Designing a minibinder against N-acetylmuramoyl-L-alanine amidase

The surface covered by the binder was made mostly of loops, mixing tyrosines and histidines with acidic and basic side chains. It belonged to N-acetylmuramoyl-L-alanine amidase, an enzyme that cleaves bacterial cell wall peptidoglycan.

Target sequence: MPNKTGPQRYPGASRDRWYQDDFGGRAMEVNVVVLHTTEGRSLPDYQGGALAPNLTAVPDPAAKKLKWYQHFDIDVSSRALRNKLGGVETNTLNVCQAELVGTCDPKTHAKWKDAGKAHIYWPQAPEWALLGVARFLAWMHIEHDVPLRGPTLWPAYPKSYGNEGGQRMSGAKWNGFKGVCGHMHVPENAHGDPGAVDFDRLIKLAKAALEE

Starting binder, 74 residues in four helices: SEEEIYRALKAAFDFLMKDGTEGELRQFENDLLEALSKVAPDSPEAKAARRELKESLGGAEADARIEDVYRRRR

All structures and binding effects here were computed and would need experiments to confirm them. Each design was compared with its parent, the best design so far, and mutations were carried forward only when a design became the new parent.

Predicted affinity after Leu57Met/Asp68Gln stood below that of the starting binder. In helix 3, Met57 kept the backbone hydrogen bond to target Ala190 but lost leucine's packing against target His191. In helix 4, neutral Gln68 gave up salt bridges to target Arg79 and Arg82, a plausible cost beside such a basic patch.

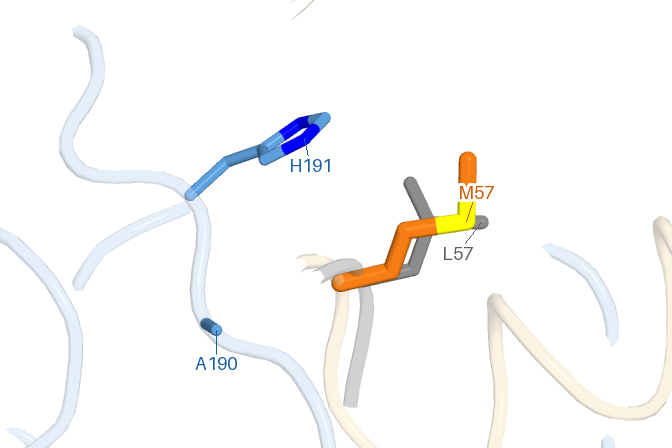
Leu57Met near target Ala190 and His191, with the old side chain gray, the new one orange and target residues blue. The close-ups each come from a single predicted structure, whose polar contacts are dashed; only those that persist from model to model count as bonds in the text.

Under Leu25Glu/Glu29Asp/Glu61Asp, modelled binding was far worse. The parent's Leu25 had packed against target Tyr161, while Glu29 and Glu61 had hydrogen-bonded to target His191 and His183. No reliable pose emerged, but a charge against the aromatic ring and the shorter reach of aspartate were possible causes.

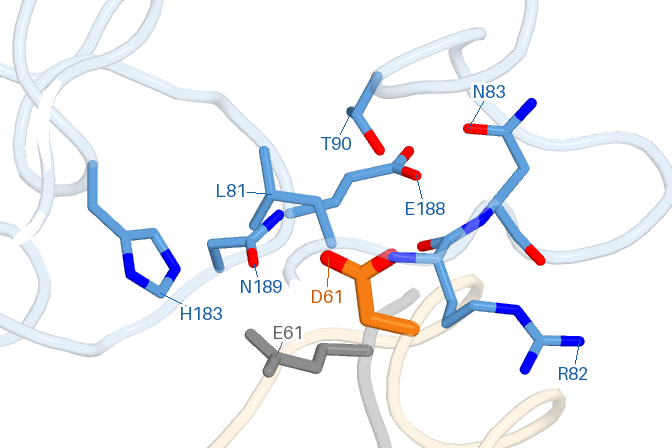
Glu61Asp laid onto the parent's pose, near target Arg82, His183 and Glu188.

When Met17His/Glu22Lys/Arg65His was applied, predicted binding went down sharply, and the binder's placement became uncertain. Met17 had rested on target Tyr161, Glu22 against target Glu39, Asp105 and Tyr157, and Arg65 on target Leu51. Lysine might seem suited to the acidic neighbours of position 22, but this combination offered no support for that.

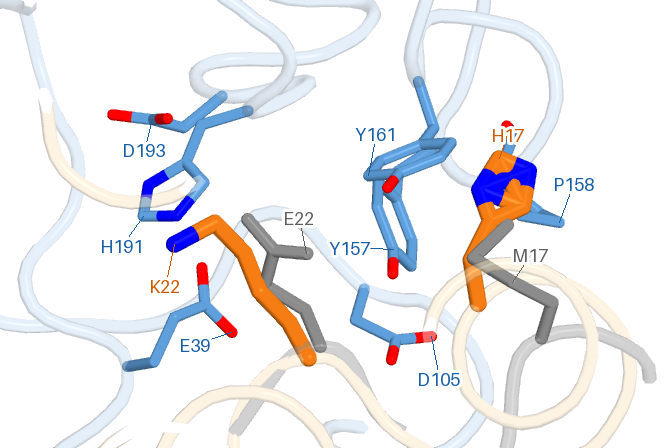
Glu22Lys and Met17His with target Glu39, Asp105, Tyr157 and Tyr161.

The computed outcome for Gly20Arg/Glu22Pro was a large loss, with no dependable pose. Gly20, in the loop before helix 2, had only grazed target Lys107, and Glu22's backbone had hydrogen-bonded to target Asp105. Proline has no amide hydrogen to donate, and replacing glycine may have strained the turn.

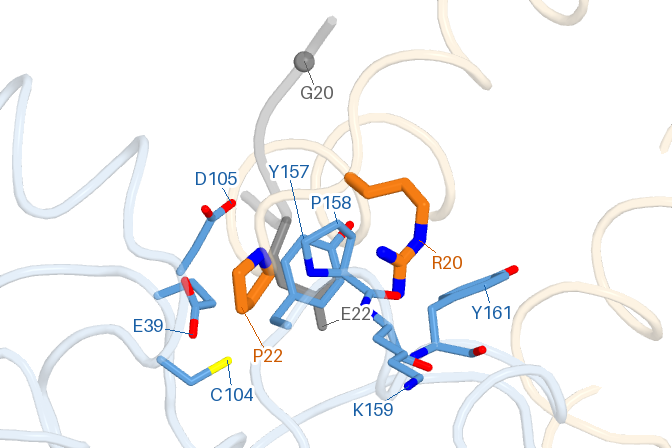
Glu22Pro and Gly20Arg laid onto the parent's pose, near target Glu39, Asp105 and Tyr157.

Expected affinity after Arg26Glu/Asp63Leu stood far below the parent's. Arg26 in helix 2 had formed a salt bridge with target Asp193 and a hydrogen bond to the backbone of target Thr37, while Asp63 had paired with target Lys84. The new pose was unresolved, but neither replacement could supply the complementary charge.

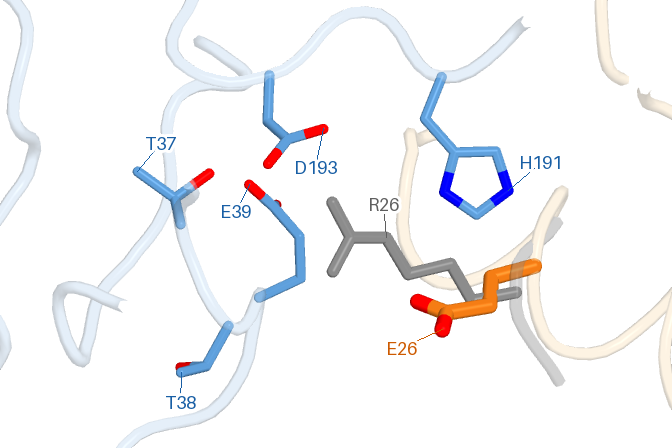
Arg26Glu with target Thr37, Glu39 and Asp193.

Under Gly20Tyr/Arg72Asn, predicted binding was much worse, and no arrangement was trustworthy. Removing Arg72 should have eased repulsion from target Arg79, so the old contacts did not explain the loss. The loop may have needed glycine's flexibility at position 20.

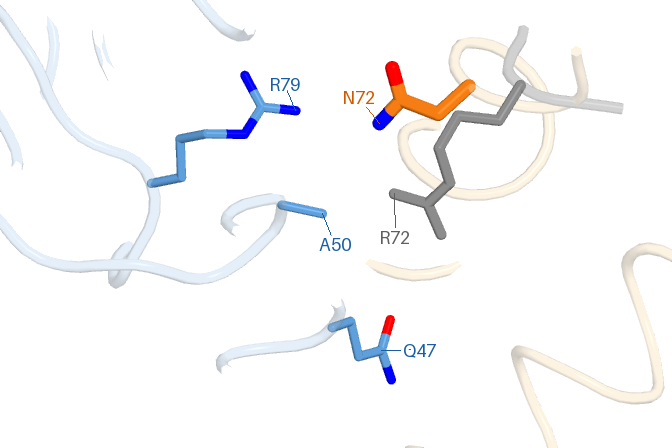
Arg72Asn with target Gln47, Ala50 and Arg79.

With Glu22Asp/Glu29Pro/Ser56Met applied, modelled binding fell steeply and the complex could not be placed reliably. Asp22 retained a negative charge with less reach, and Pro29 removed the side chain bonded to target His191 while probably disturbing helix 2. Ser56 had bonded to target Tyr161 through its backbone, leaving methionine's effect unclear.

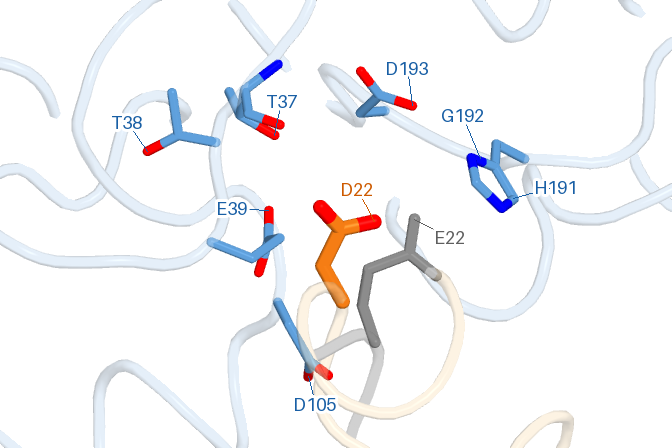
Glu22Asp laid onto the parent's pose, near target Glu39, Asp105 and Asp193.

The predicted outcome for Glu22Ala/Leu57Ile was a heavy loss. Ala22 kept its packing and its backbone bond to target Asp105, but lost the hydrogen bond to target Tyr157. Ile57 made no lasting contact, giving up target Ala190 and His191, perhaps because branching near the backbone fitted poorly there. Binder Phe13 also lost its packing on target Tyr161.

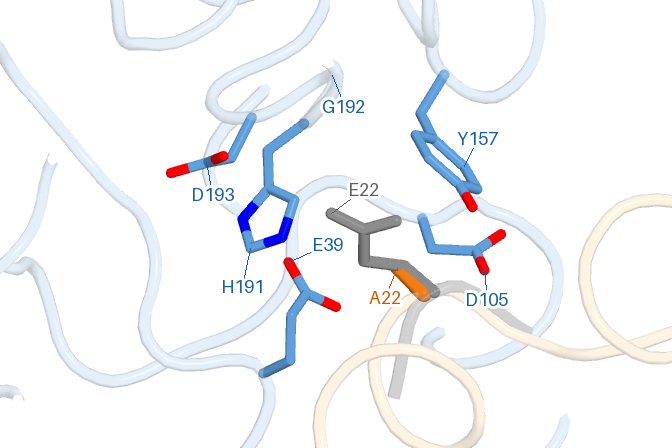
Glu22Ala with target Glu39, Asp105 and Tyr157.

Computed affinity after Phe13Tyr/Ser56Leu/Glu61Phe stood far below the parent's. Tyr13 only skimmed target Tyr161, where phenylalanine had packed, and Leu56 lost the backbone bond to that same residue. Phe61 traded a hydrogen bond with target His183 for packing on target Arg82. The weakened hold on the tyrosine probably contributed.

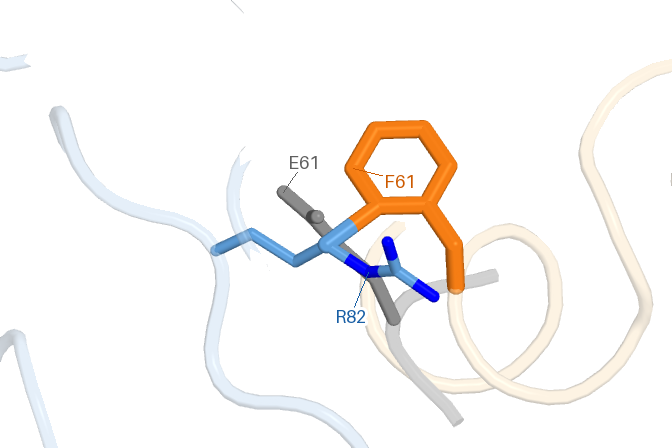
Glu61Phe beside target Arg82, with the old binder laid onto the new pose.

Under Phe13His/Gly59Pro, predicted binding was better, and this design became the parent. His13 in helix 1 preserved the packing on target Tyr161 and added a hydrogen bond, as a small polar ring can. Pro59 packed against target Glu188, which glycine had hardly reached, and may have stiffened the start of helix 4. Either mutation could have supplied the gain.

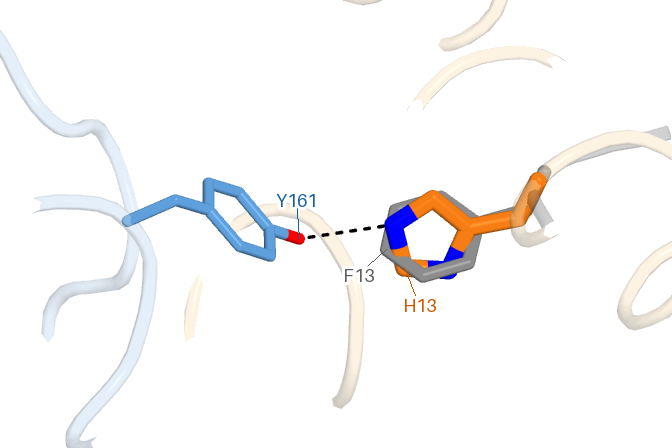
Phe13His beside target Tyr161.

When Glu22Val/Glu24Asp was applied to this parent, expected binding dropped greatly, leaving the pose in doubt. Valine put a branched, nonpolar group where Glu22 had met target Glu39 and Tyr157. Asp24 shortened the side chain that had formed a salt bridge with target Lys111, possibly putting that partner out of reach.

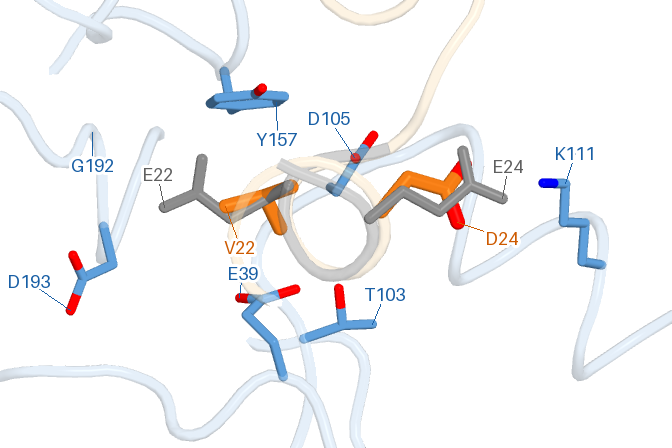
Glu22Val and Glu24Asp with target Glu39, Lys111 and Tyr157.

The modelled outcome for Lys18Glu/Leu25Met/Arg26Ala was a large loss, without a credible pose. Lys18's backbone had bonded to target Lys107, and Leu25 had packed on target Tyr161. Alanine could not replace Arg26's bonds to target Thr37 and Asp193, a likely cost, though it was not tested alone.

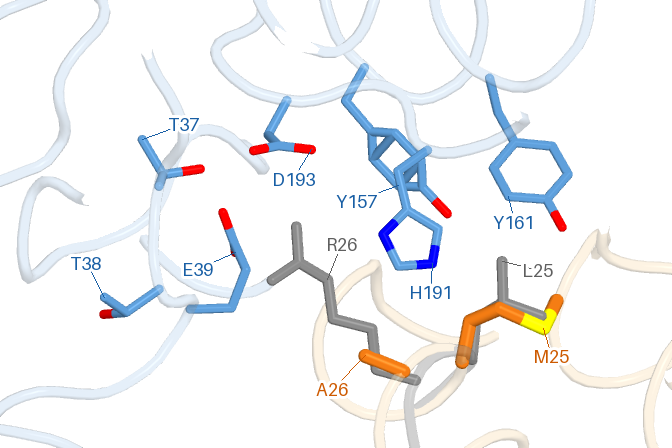
Arg26Ala and Leu25Met with target Thr37, Tyr161 and Asp193.

Predicted affinity after Arg65Leu/Arg72Met stood far below the parent's. Leu65 scarcely reached target Leu51, on which arginine's long side chain had packed. Met72 found new packing on target Phe23 and Gly48, but the binder shifted and its His13 lost target Tyr161. The local gain apparently did not repay losses elsewhere.

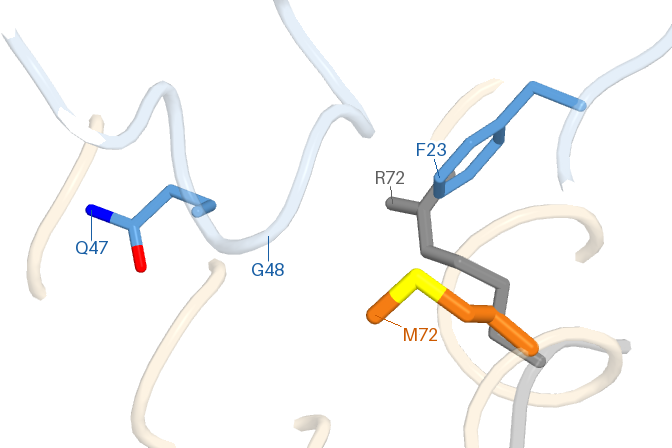
Arg72Met near target Phe23, Gln47 and Gly48, with the old binder laid onto the new pose.

Under Glu22Gln/Glu61Gln, computed binding was better, making this the new parent. Gln22 kept glutamate's length, shed the charge near target Asp193 and hydrogen-bonded to target Glu39. Gln61 bonded to the backbone of target Ala80 and Arg82 and packed on target Leu81, where this parent's predecessor had made only glancing contacts. Both sites plausibly suited an amide, which donates hydrogen bonds as a carboxylate cannot.

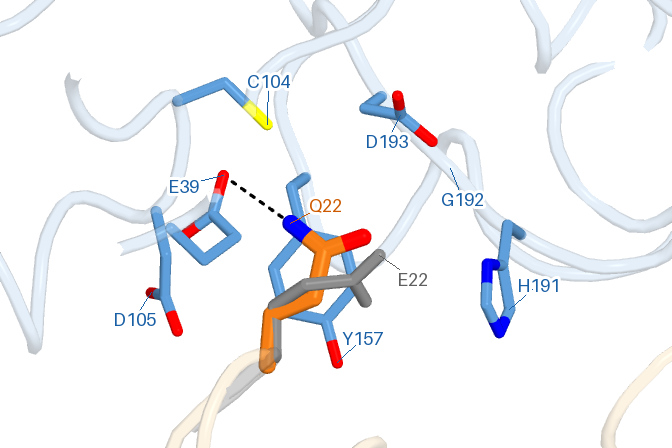
Glu22Gln with target Glu39, Asp105, Tyr157 and Asp193.

With Gly58Ala/Arg65Ala applied, predicted binding went far down. Ala65 lost arginine's packing on target Leu51 and its bond to the backbone of target Arg79, which may have outweighed any relief from repulsion by target Arg82. Ala58 lost glycine's light contact with target Glu188 to Ala190 and may have restricted the loop before helix 4.

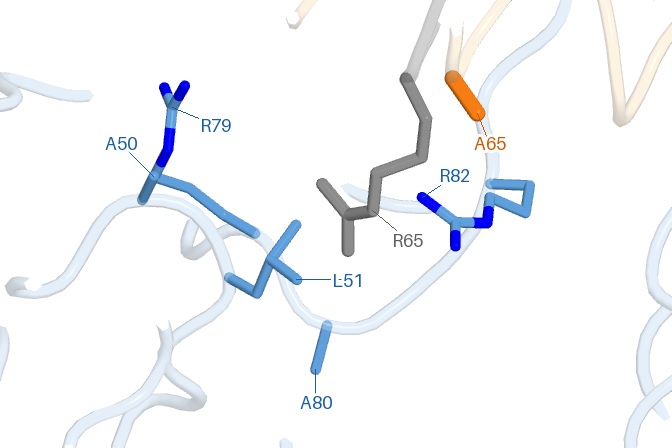
Arg65Ala with target Leu51, Arg79 and Arg82.

The expected outcome for Asn30Arg/Leu57Met/Ala64Gly was a gain, and the design became the parent. Gly64 exchanged packing on target Arg82 for a backbone hydrogen bond, perhaps by allowing a closer approach. Arg30, like asparagine, only brushed target Gln47. Met57 this time kept both of leucine's contacts, with target Ala190 and His191, suggesting that its effect depended on the accompanying residues.

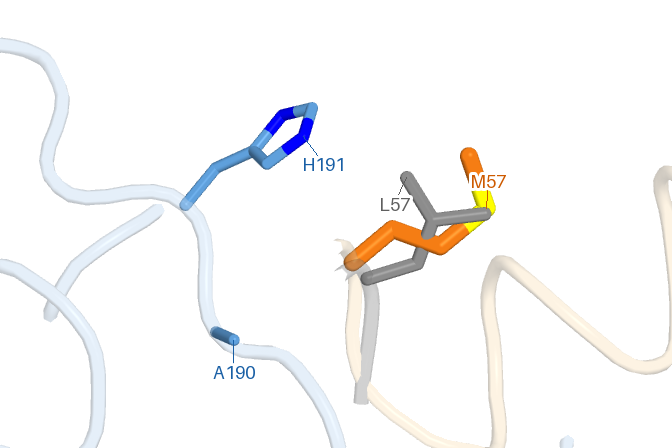
Leu57Met with target Ala190 and His191.

Predicted affinity after Leu25Ile/Glu55Leu stood far below the parent's, and no convincing pose was found. Isoleucine's different branching may have spoiled Leu25's fit against target Tyr161. Glu55 had made little contact, so the interface did not explain its role.

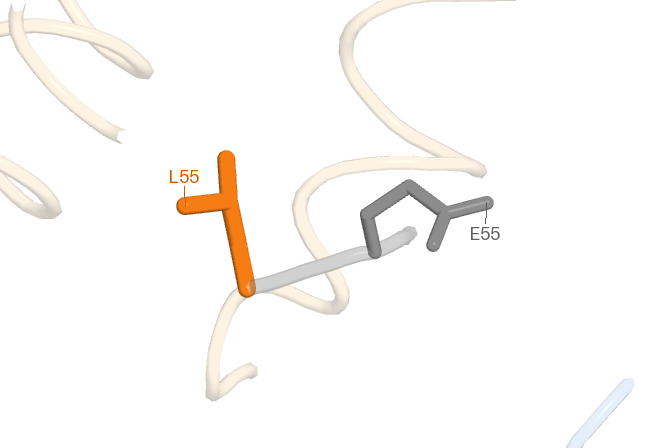
Glu55Leu laid onto the parent's pose, with no target residue close enough to draw.

The best design carried Phe13His/Glu22Gln/Asn30Arg/Leu57Met/Gly59Pro/Glu61Gln/Ala64Gly. It was predicted to bind far better than the starting binder, with a confidently modelled interface.

Final sequence: SEEEIYRALKAAHDFLMKDGTQGELRQFERDLLEALSKVAPDSPEAKAARRELKESMGPAQADGRIEDVYRRRR

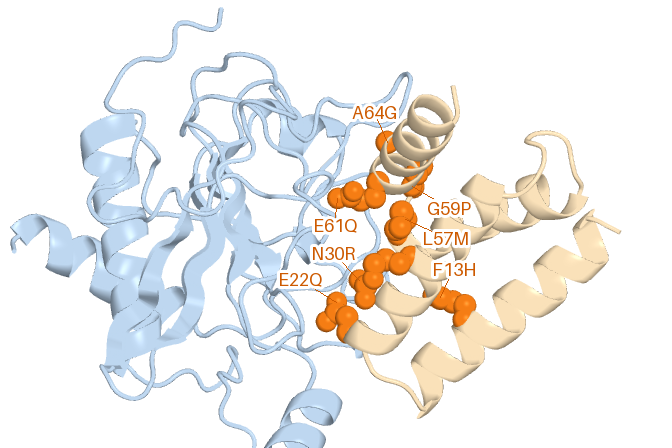
The final complex, with the target pale blue, the binder pale orange and side chains differing from the start as orange spheres.

The predictions favored surrounding target Tyr161 with a small polar ring at binder position 13 and the hydrophobic Met17 and Leu25. They favored neutral glutamines at 22 and 61, Glu29 against target His191, and leucine or methionine at 57. Complementary charges joined binder Glu24 to target Lys111, Arg26 to target Asp193, and Asp68 to target Arg79 and Arg82. Arg65 supplied reach and a bond to the target backbone, while Pro59 and Gly64 sat against target Glu188 and Arg82.

The predictions disfavored designs with bulky replacements for Gly20, proline in helix 2, isoleucine at 25 or 57, shortened glutamates, or loss of Arg26 or Arg65. Because every mutation arrived with others, these preferences remained inferences from combinations.